Scientist: The target is UPF0122 protein Clos_1462, from Eubacteriales: MLQKTIEISVLYDYYNQLLTEKQSDIIDLYYNQDLSLGEIAEEFNISRQAVYDMLKRTEKLLYQYEEKLGFIELLKTKNQKISRILDRVIELENKLNLDSHEELQQKISEIKGELDHFLNT

The starting nanobody, numbered sequentially rather than by an antibody scheme, is: QVQLVESGGGLVQPGGSLRLSCAASGFRIRLYLMIWVRQAPGKGPEWIAYIDNGRPRIRDDSTKGRFTISRDNAKNTLYLQMTSLKPEDTALYYCARVDLFGPNGDYRGPGTQVTVSS

Folding the sequences together gives this model.
Amino acid sequence: MLQKTIEISVLYDYYNQLLTEKQSDIIDLYYNQDLSLGEIAEEFNISRQAVYDMLKRTEKLLYQYEEKLGFIELLKTKNQKISRILDRVIELENKLNLDSHEELQQKISEIKGELDHFLNT
Amino acid sequence: QVQLVESGGGLVQPGGSLRLSCAASGFRIRLYLMIWVRQAPGKGPEWIAYIDNGRPRIRDDSTKGRFTISRDNAKNTLYLQMTSLKPEDTALYYCARVDLFGPNGDYRGPGTQVTVSS
Repeated sequence: MLQKTIEISVLYDYYNQLLTEKQSDIIDLYYNQDLSLGEIAEEFNISRQAVYDMLKRTEKLLYQYEEKLGFIELLKTKNQKISRILDRVIELENKLNLDSHEELQQKISEIKGELDHFLNT
Repeated sequence: QVQLVESGGGLVQPGGSLRLSCAASGFRIRLYLMIWVRQAPGKGPEWIAYIDNGRPRIRDDSTKGRFTISRDNAKNTLYLQMTSLKPEDTALYYCARVDLFGPNGDYRGPGTQVTVSS
């Protein structure tokens, strides 16, 4: 139930510039600003049914954009790969601290910092 | 085993501030969309804020710049900073992990009660 609402909000964040202004406004008003179908209908001077139909069409379009372009999935996959590498670097750093290898510790710390940066951008 | 445990709720006067915490175990919060949701008595759940790929998003309606979401990946903890609290913010607040476009359901905590009253 709530997951579909979050999915549409996220899809809107990534793909709203590929929507018409009206499609974008209706999705934003409904999913992000919590306006009712009736309130949106009054705002655009159209019927509640027309708002509902446009919402459903636009929802499908947003899912189709992710299906075809895959930007959200790409970022998810990138972050998973980088996080796994970071985990192994942290494990190596911990083992080096036990063995007192100062030059290697410094290089590993630099790699760790770079990976943390990629995960936060 | 995945667990989420919220804390930091309580009774606060209008205009006050609270910082909610969500301690996660069994997974790394940096790999998932993490979200704060609230549910007032007799109302459906309302998402408040989420953080995805380090990028926060706050719902613009009734929270109008009063709430901030953040996380500490080293502590595996999600935060919701709430300021200028109003009686209408009274609700059960819980955090959740969302698997976007996946078949898995959400994992949520039991929540922490926030009550804003004079």

Colleague: All structures and changes in binding here are computed predictions, not experimental observations.

Scientist: What happens on changing the binder's asparagine 104 to aspartate, in CDR3?

Colleague: The swap is predicted to be tolerated. Asn104 only grazes target Gln3, and aspartate finds no lasting partner, so little seems at stake. The starting design remains the parent sequence.

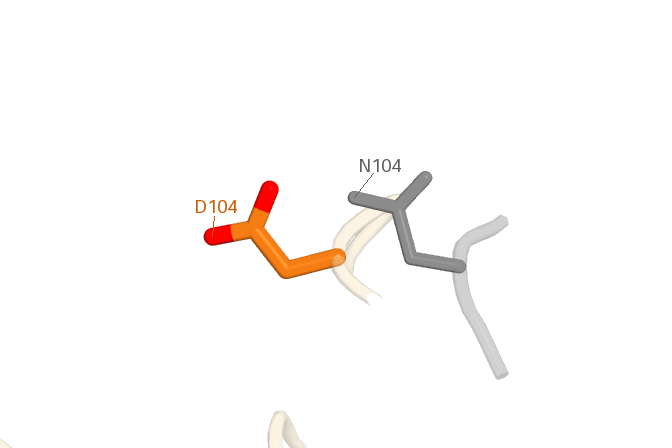
Asparagine 104 to aspartate, old side chain gray and new orange, with no target residue (blue in other close-ups) near enough to draw. In every panel, a dashed line is a polar contact in that particular model; the text counts only contacts that most of the models share.

Scientist: And aspartate 106 to isoleucine, in the same loop?

Colleague: That is expected to enhance affinity greatly. Aspartate hardly reaches target Gln3, whereas isoleucine rests against both Leu2 and Gln3. Covering the leucine with a hydrocarbon side chain plausibly explains the gain. Binder Val98 also settles against target Ile6. Ile106 enters the parent sequence.

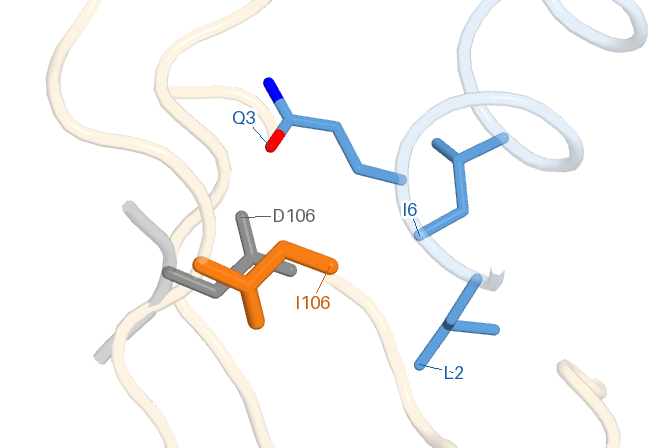
Aspartate 106 to isoleucine, with target Leu2, Gln3 and Ile6.

Scientist: What about asparagine 53 to phenylalanine, in CDR2?

Colleague: Predicted affinity is about unchanged, so Asn53 stays. Asparagine touches target Leu75 and hydrogen-bonds to Asn79, while the ring lies against Lys76 instead. The new packing may simply offset what is lost.

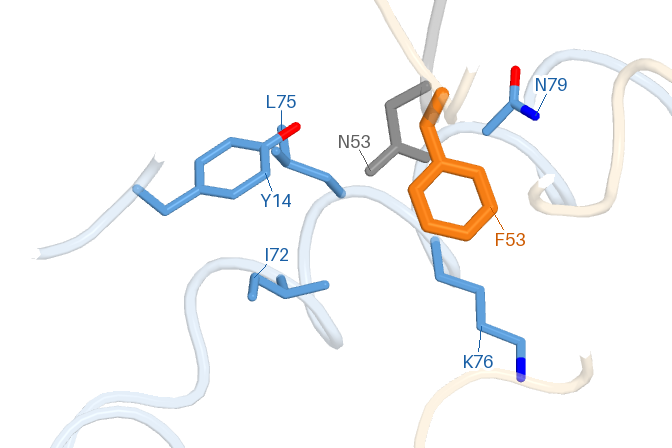
Asparagine 53 to phenylalanine, with target Leu75, Lys76 and Asn79.

Scientist: Suppose we change asparagine 53 to tyrosine, along with glycine 102 to valine in CDR3?

Colleague: This variant is predicted to bind more tightly. Tyr53 gives up the hydrogen bond to target Asn79 but spreads across Ile72, Leu75 and Lys76, whose hydrocarbon portions suit a ring. Val102 makes a backbone hydrogen bond to target Gln3, which glycine only brushed. Either swap could be responsible, and both are carried forward.

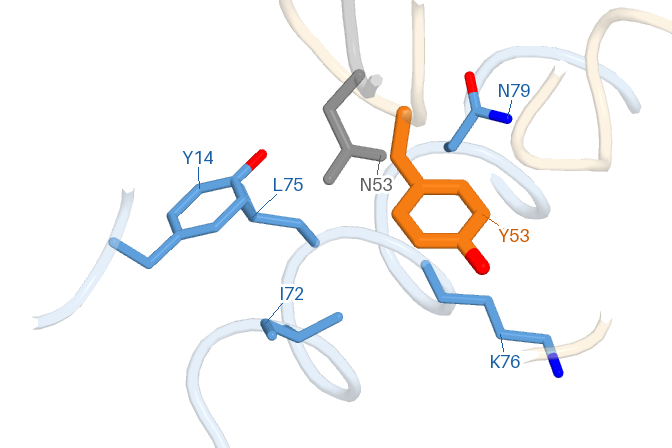
Asparagine 53 to tyrosine, with target Ile72, Leu75, Lys76 and Asn79.

Scientist: How do tyrosine 53 to aspartate and arginine 57 to lysine fare together in CDR2?

Colleague: They are predicted to be very damaging, and neither is kept. Asp53 abandons the ring's packing and scarcely reaches target Asn79. Lys57 preserves the salt bridge to target Asp13 and adds hydrogen bonds to Ser9 and Asn32. That makes the lost ring the likelier cause, though the swaps aren't separated.

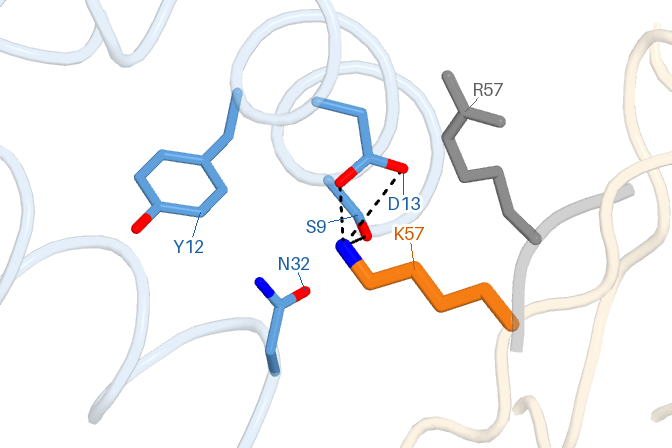
Arginine 57 to lysine, with target Ser9, Asp13 and Asn32.

Scientist: What does aspartate 52 to leucine do, also in CDR2?

Colleague: It is predicted to be advantageous, and joins the parent sequence. The contacts don't readily explain why: aspartate touches and hydrogen-bonds to target Tyr14, while leucine only skims Val10 and Tyr14. Perhaps removing a partly buried charge near the target's acidic Asp13 helps. Binder Tyr50 also gains contact with target Ile6.

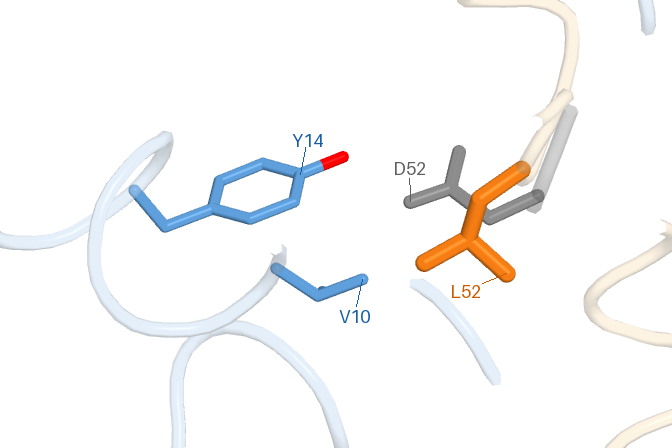
Aspartate 52 to leucine, with target Val10 and Tyr14.

Scientist: And nearby, tyrosine 50 to aspartate?

Colleague: That is expected to reduce affinity, so Tyr50 stays. Tyrosine covers target Ile6 and Val10 and hydrogen-bonds to Asp13. Aspartate holds none of these contacts, probably being too short and carrying the same charge as Asp13.

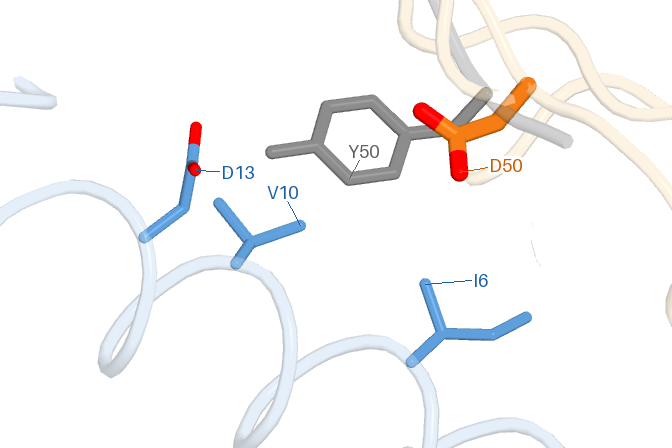
Tyrosine 50 to aspartate, with target Ile6, Val10 and Asp13.

Scientist: What of leucine 33 to tyrosine in CDR1, with valine 102 to leucine?

Colleague: The variant is predicted to bind much more weakly and is set aside. Leu33 sits against target Val10. Tyrosine reaches Ile6 too, but binder Trp47 and Tyr50 lose their hold on that residue, which suggests crowding. Leu102 retains the backbone hydrogen bond to target Gln3, while binder Asn104 loses its own. Either swap may contribute.

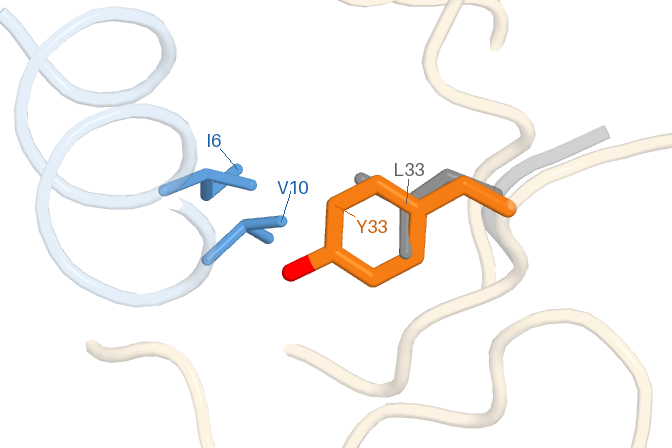
Leucine 33 to tyrosine, with target Ile6 and Val10.

Scientist: How about leucine 33 to aspartate, with arginine 55 to serine in CDR2?

Colleague: The pair is expected to hurt badly and is dropped. Asp33 loses the contact with target Val10, a nonpolar residue that offers a carboxylate nothing. Position 55 merely trades faint contacts with target Asp13 and Tyr14 for one with Thr121. I suspect position 33, although both swaps make the binder more negative near an acidic target residue.

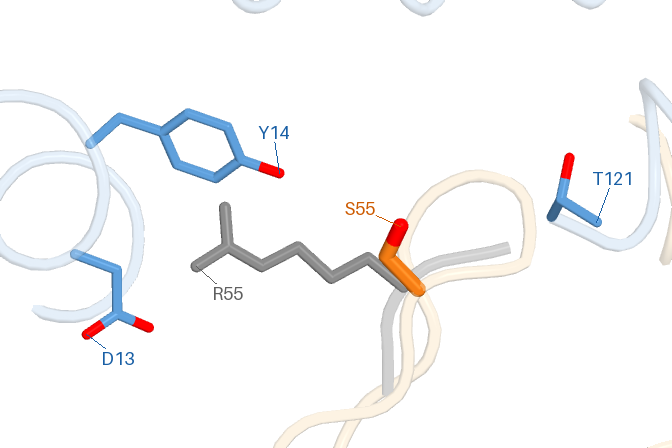
Arginine 55 to serine, with target Asp13, Tyr14 and Thr121.

Scientist: What follows from tyrosine 53 to phenylalanine plus isoleucine 106 to valine?

Colleague: Together they are predicted to be tolerated, leaving the parent sequence as it is. Phe53 keeps tyrosine's current partners, target Leu75, Lys76 and Asn79, and adds Tyr14 and Ile72. Val106 holds target Gln3 but lets go of Leu2. The tyrosine hydroxyl looks dispensable, though a gain at one site could mask a loss at the other.

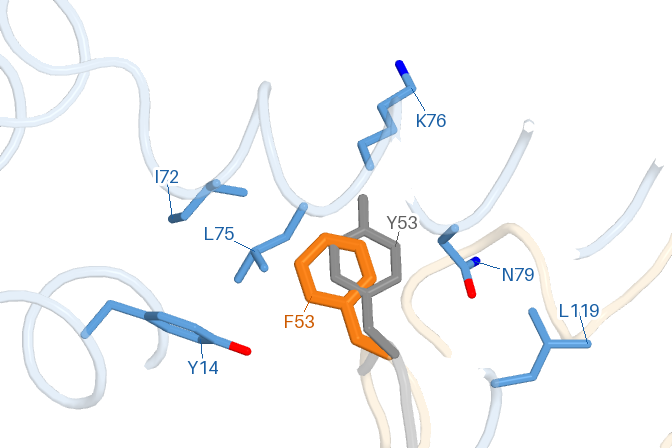
Tyrosine 53 to phenylalanine, with target Tyr14, Ile72, Leu75, Lys76 and Asn79.

Scientist: And tyrosine 32 to asparagine in CDR1, with proline 56 to isoleucine in CDR2?

Colleague: They are expected to neither help nor hurt, and aren't adopted. Neither position engages the target consistently before or after, which probably explains the indifference.

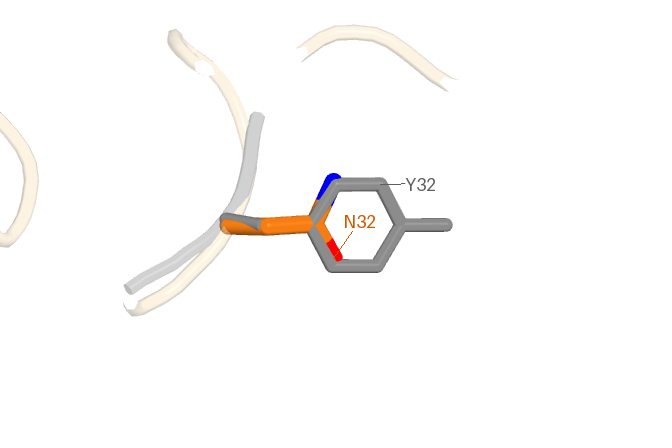
Tyrosine 32 to asparagine, with no target residue near enough to draw.

Scientist: Within CDR2, what about leucine 52 to phenylalanine and arginine 59 to tyrosine?

Colleague: These are expected to reduce affinity sharply, so neither stays. Where leucine made glancing contact, Phe52 presses against target Val10, Tyr14 and Ile72. Arg59 hydrogen-bonds to the backbone of target Tyr31 and Asn32; tyrosine touches both but bonds only to Tyr31. Meanwhile, binder Leu33 and Ile35 lose target Val10 and Ile6, respectively. The new rings may make their contacts by displacing their neighbours.

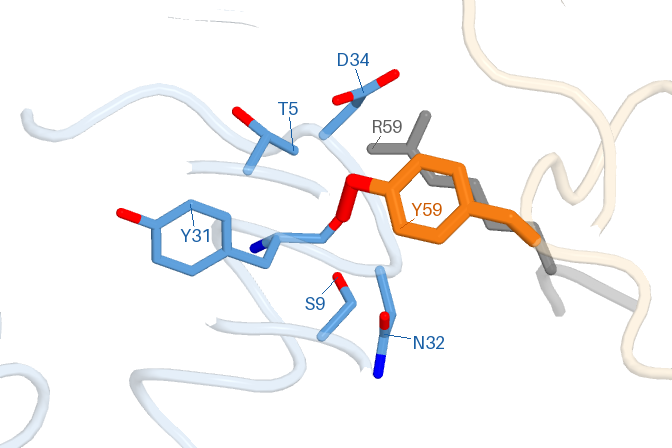
Arginine 59 to tyrosine, with target Tyr31, Asn32 and Asp34.

Scientist: What does tyrosine 53 to arginine do alone?

Colleague: It is predicted to be severely damaging, and Tyr53 is retained. Arginine touches target Leu75 and hydrogen-bonds to Asn79, but loses Lys76. Asparagine made the same contacts and fared about as well as phenylalanine, so lost packing seems an incomplete explanation. Arginine's length, or its positive charge beside target Lys76, may matter more.

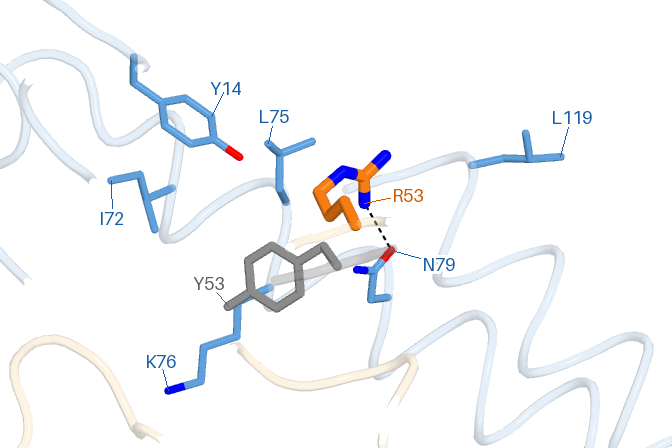
Tyrosine 53 to arginine, with target Leu75, Lys76 and Asn79.

Scientist: And arginine 30 to glycine, in CDR1?

Colleague: The variant is predicted to bind about as tightly as the parent sequence, which stands. Arg30 hydrogen-bonds to target Ser83 and forms a salt bridge with Asp87, while glycine just grazes Leu119. Binder Arg28 picks up hydrogen bonds to target Ser83 and contact with Leu86, possibly compensating.

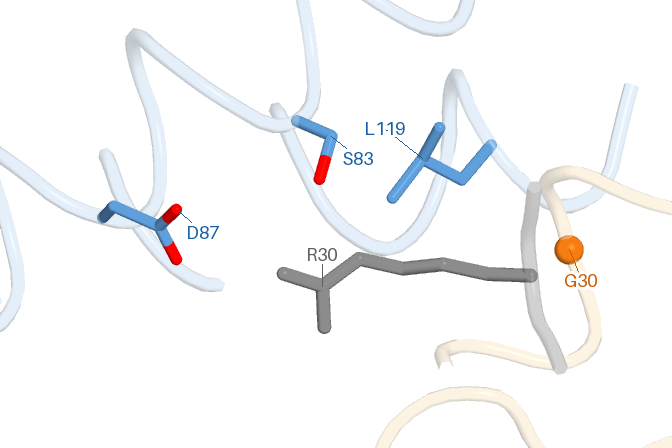
Arginine 30 to glycine, with target Ser83, Asp87 and Leu119.

Scientist: How does tyrosine 53 to isoleucine fare with leucine 100 to histidine, in CDR3?

Colleague: Much weaker binding is predicted, and both are discarded. Ile53 touches the same target residues as tyrosine. Leu100 lies against target Glu7, whereas the more polar histidine only brushes Glu7, Val10, Ile72 and Lys76. Binder Phe101 also loses its packing against target Glu7, and binder Asn104 its bond to target Gln3. A loosened CDR3 is plausible, but Ile53 may share the blame.

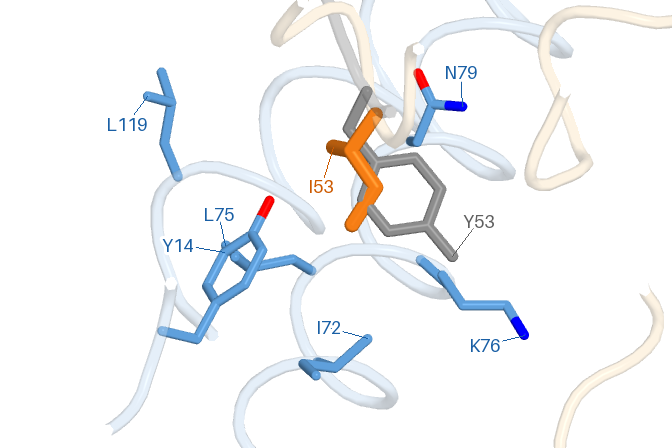
Tyrosine 53 to isoleucine, with target Leu75, Lys76 and Asn79.

Scientist: What about tyrosine 53 to valine with arginine 55 to phenylalanine?

Colleague: That combination is expected to hurt and isn't kept. Valine maintains contact with target Leu75 and Asn79 but misses Lys76. Phe55, like the arginine, hardly meets target Tyr14. Reduced coverage at 53 or the loss of a positive charge near target Asp13 could account for it.

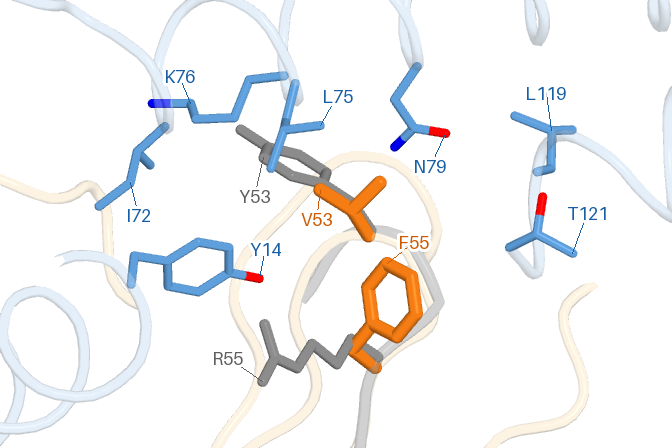
Tyrosine 53 to valine and arginine 55 to phenylalanine, with target Tyr14, Leu75, Lys76 and Asn79.

Scientist: And in CDR3, phenylalanine 101 to isoleucine with valine 102 to tyrosine?

Colleague: This variant is predicted to bind more weakly, so the parent sequence holds. Phe101 nestles among target Glu7, Leu11, Tyr63 and Glu66, while isoleucine packs against Tyr63 alone. Both positions keep their backbone hydrogen bonds, to target Glu7 and Gln3, though binder Asn104 loses its bond to Gln3. Isoleucine probably underfills the ring's site, but an effect of Tyr102 can't be excluded.

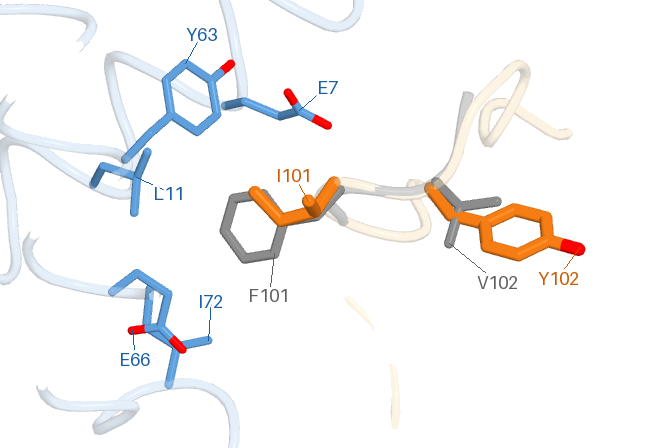
Phenylalanine 101 to isoleucine and valine 102 to tyrosine, with target Glu7, Leu11, Tyr63 and Glu66.

Scientist: Which design comes out best overall?

Colleague: The one carrying Leu52, Tyr53, Val102 and Ile106. It is predicted to bind far more tightly than the start, with a confidently modelled interface. Its sequence is: QVQLVESGGGLVQPGGSLRLSCAASGFRIRLYLMIWVRQAPGKGPEWIAYILYGRPRIRDDSTKGRFTISRDNAKNTLYLQMTSLKPEDTALYYCARVDLFVPNGIYRGPGTQVTVSS

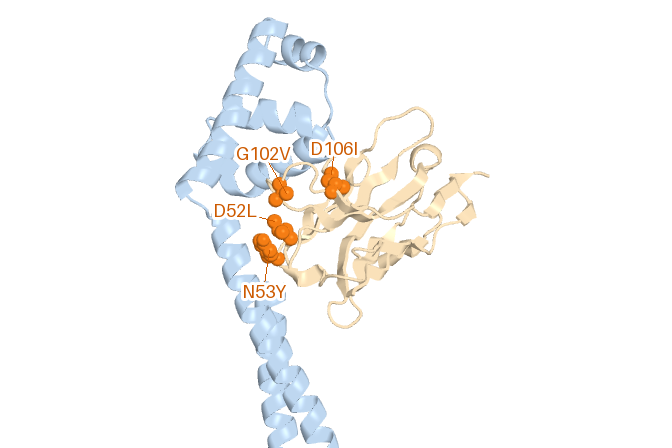
The final complex, target pale blue and binder pale orange, with side chains that differ from the start as orange spheres.

Scientist: So what does this target want from a binder?

Colleague: The predictions favor well-fitted nonpolar cover over target Leu2, Ile6 and Val10. In the binder, that means an aliphatic residue at 106, leucine at 33, and tyrosine at 50, which also hydrogen-bonds to target Asp13. Leucine is preferred to aspartate at 52. An uncharged ring at 53 suits the surface around target Leu75 and Lys76, though its advantage appears only alongside Val102.

Paired swaps suggest keeping binder Leu100 and Phe101 against target Glu7, along with CDR3's backbone bonds to target Gln3. The best model also pairs binder Arg57 with target Asp13, and binder Arg59 with the target's backbone. Binder positions 30, 32, 56 and 104 tolerate the swaps tried.

The predictions argue against aspartate on the nonpolar patches, charge at 53, and probably bulky rings at 33 or 52, where extra contacts come with losses next door.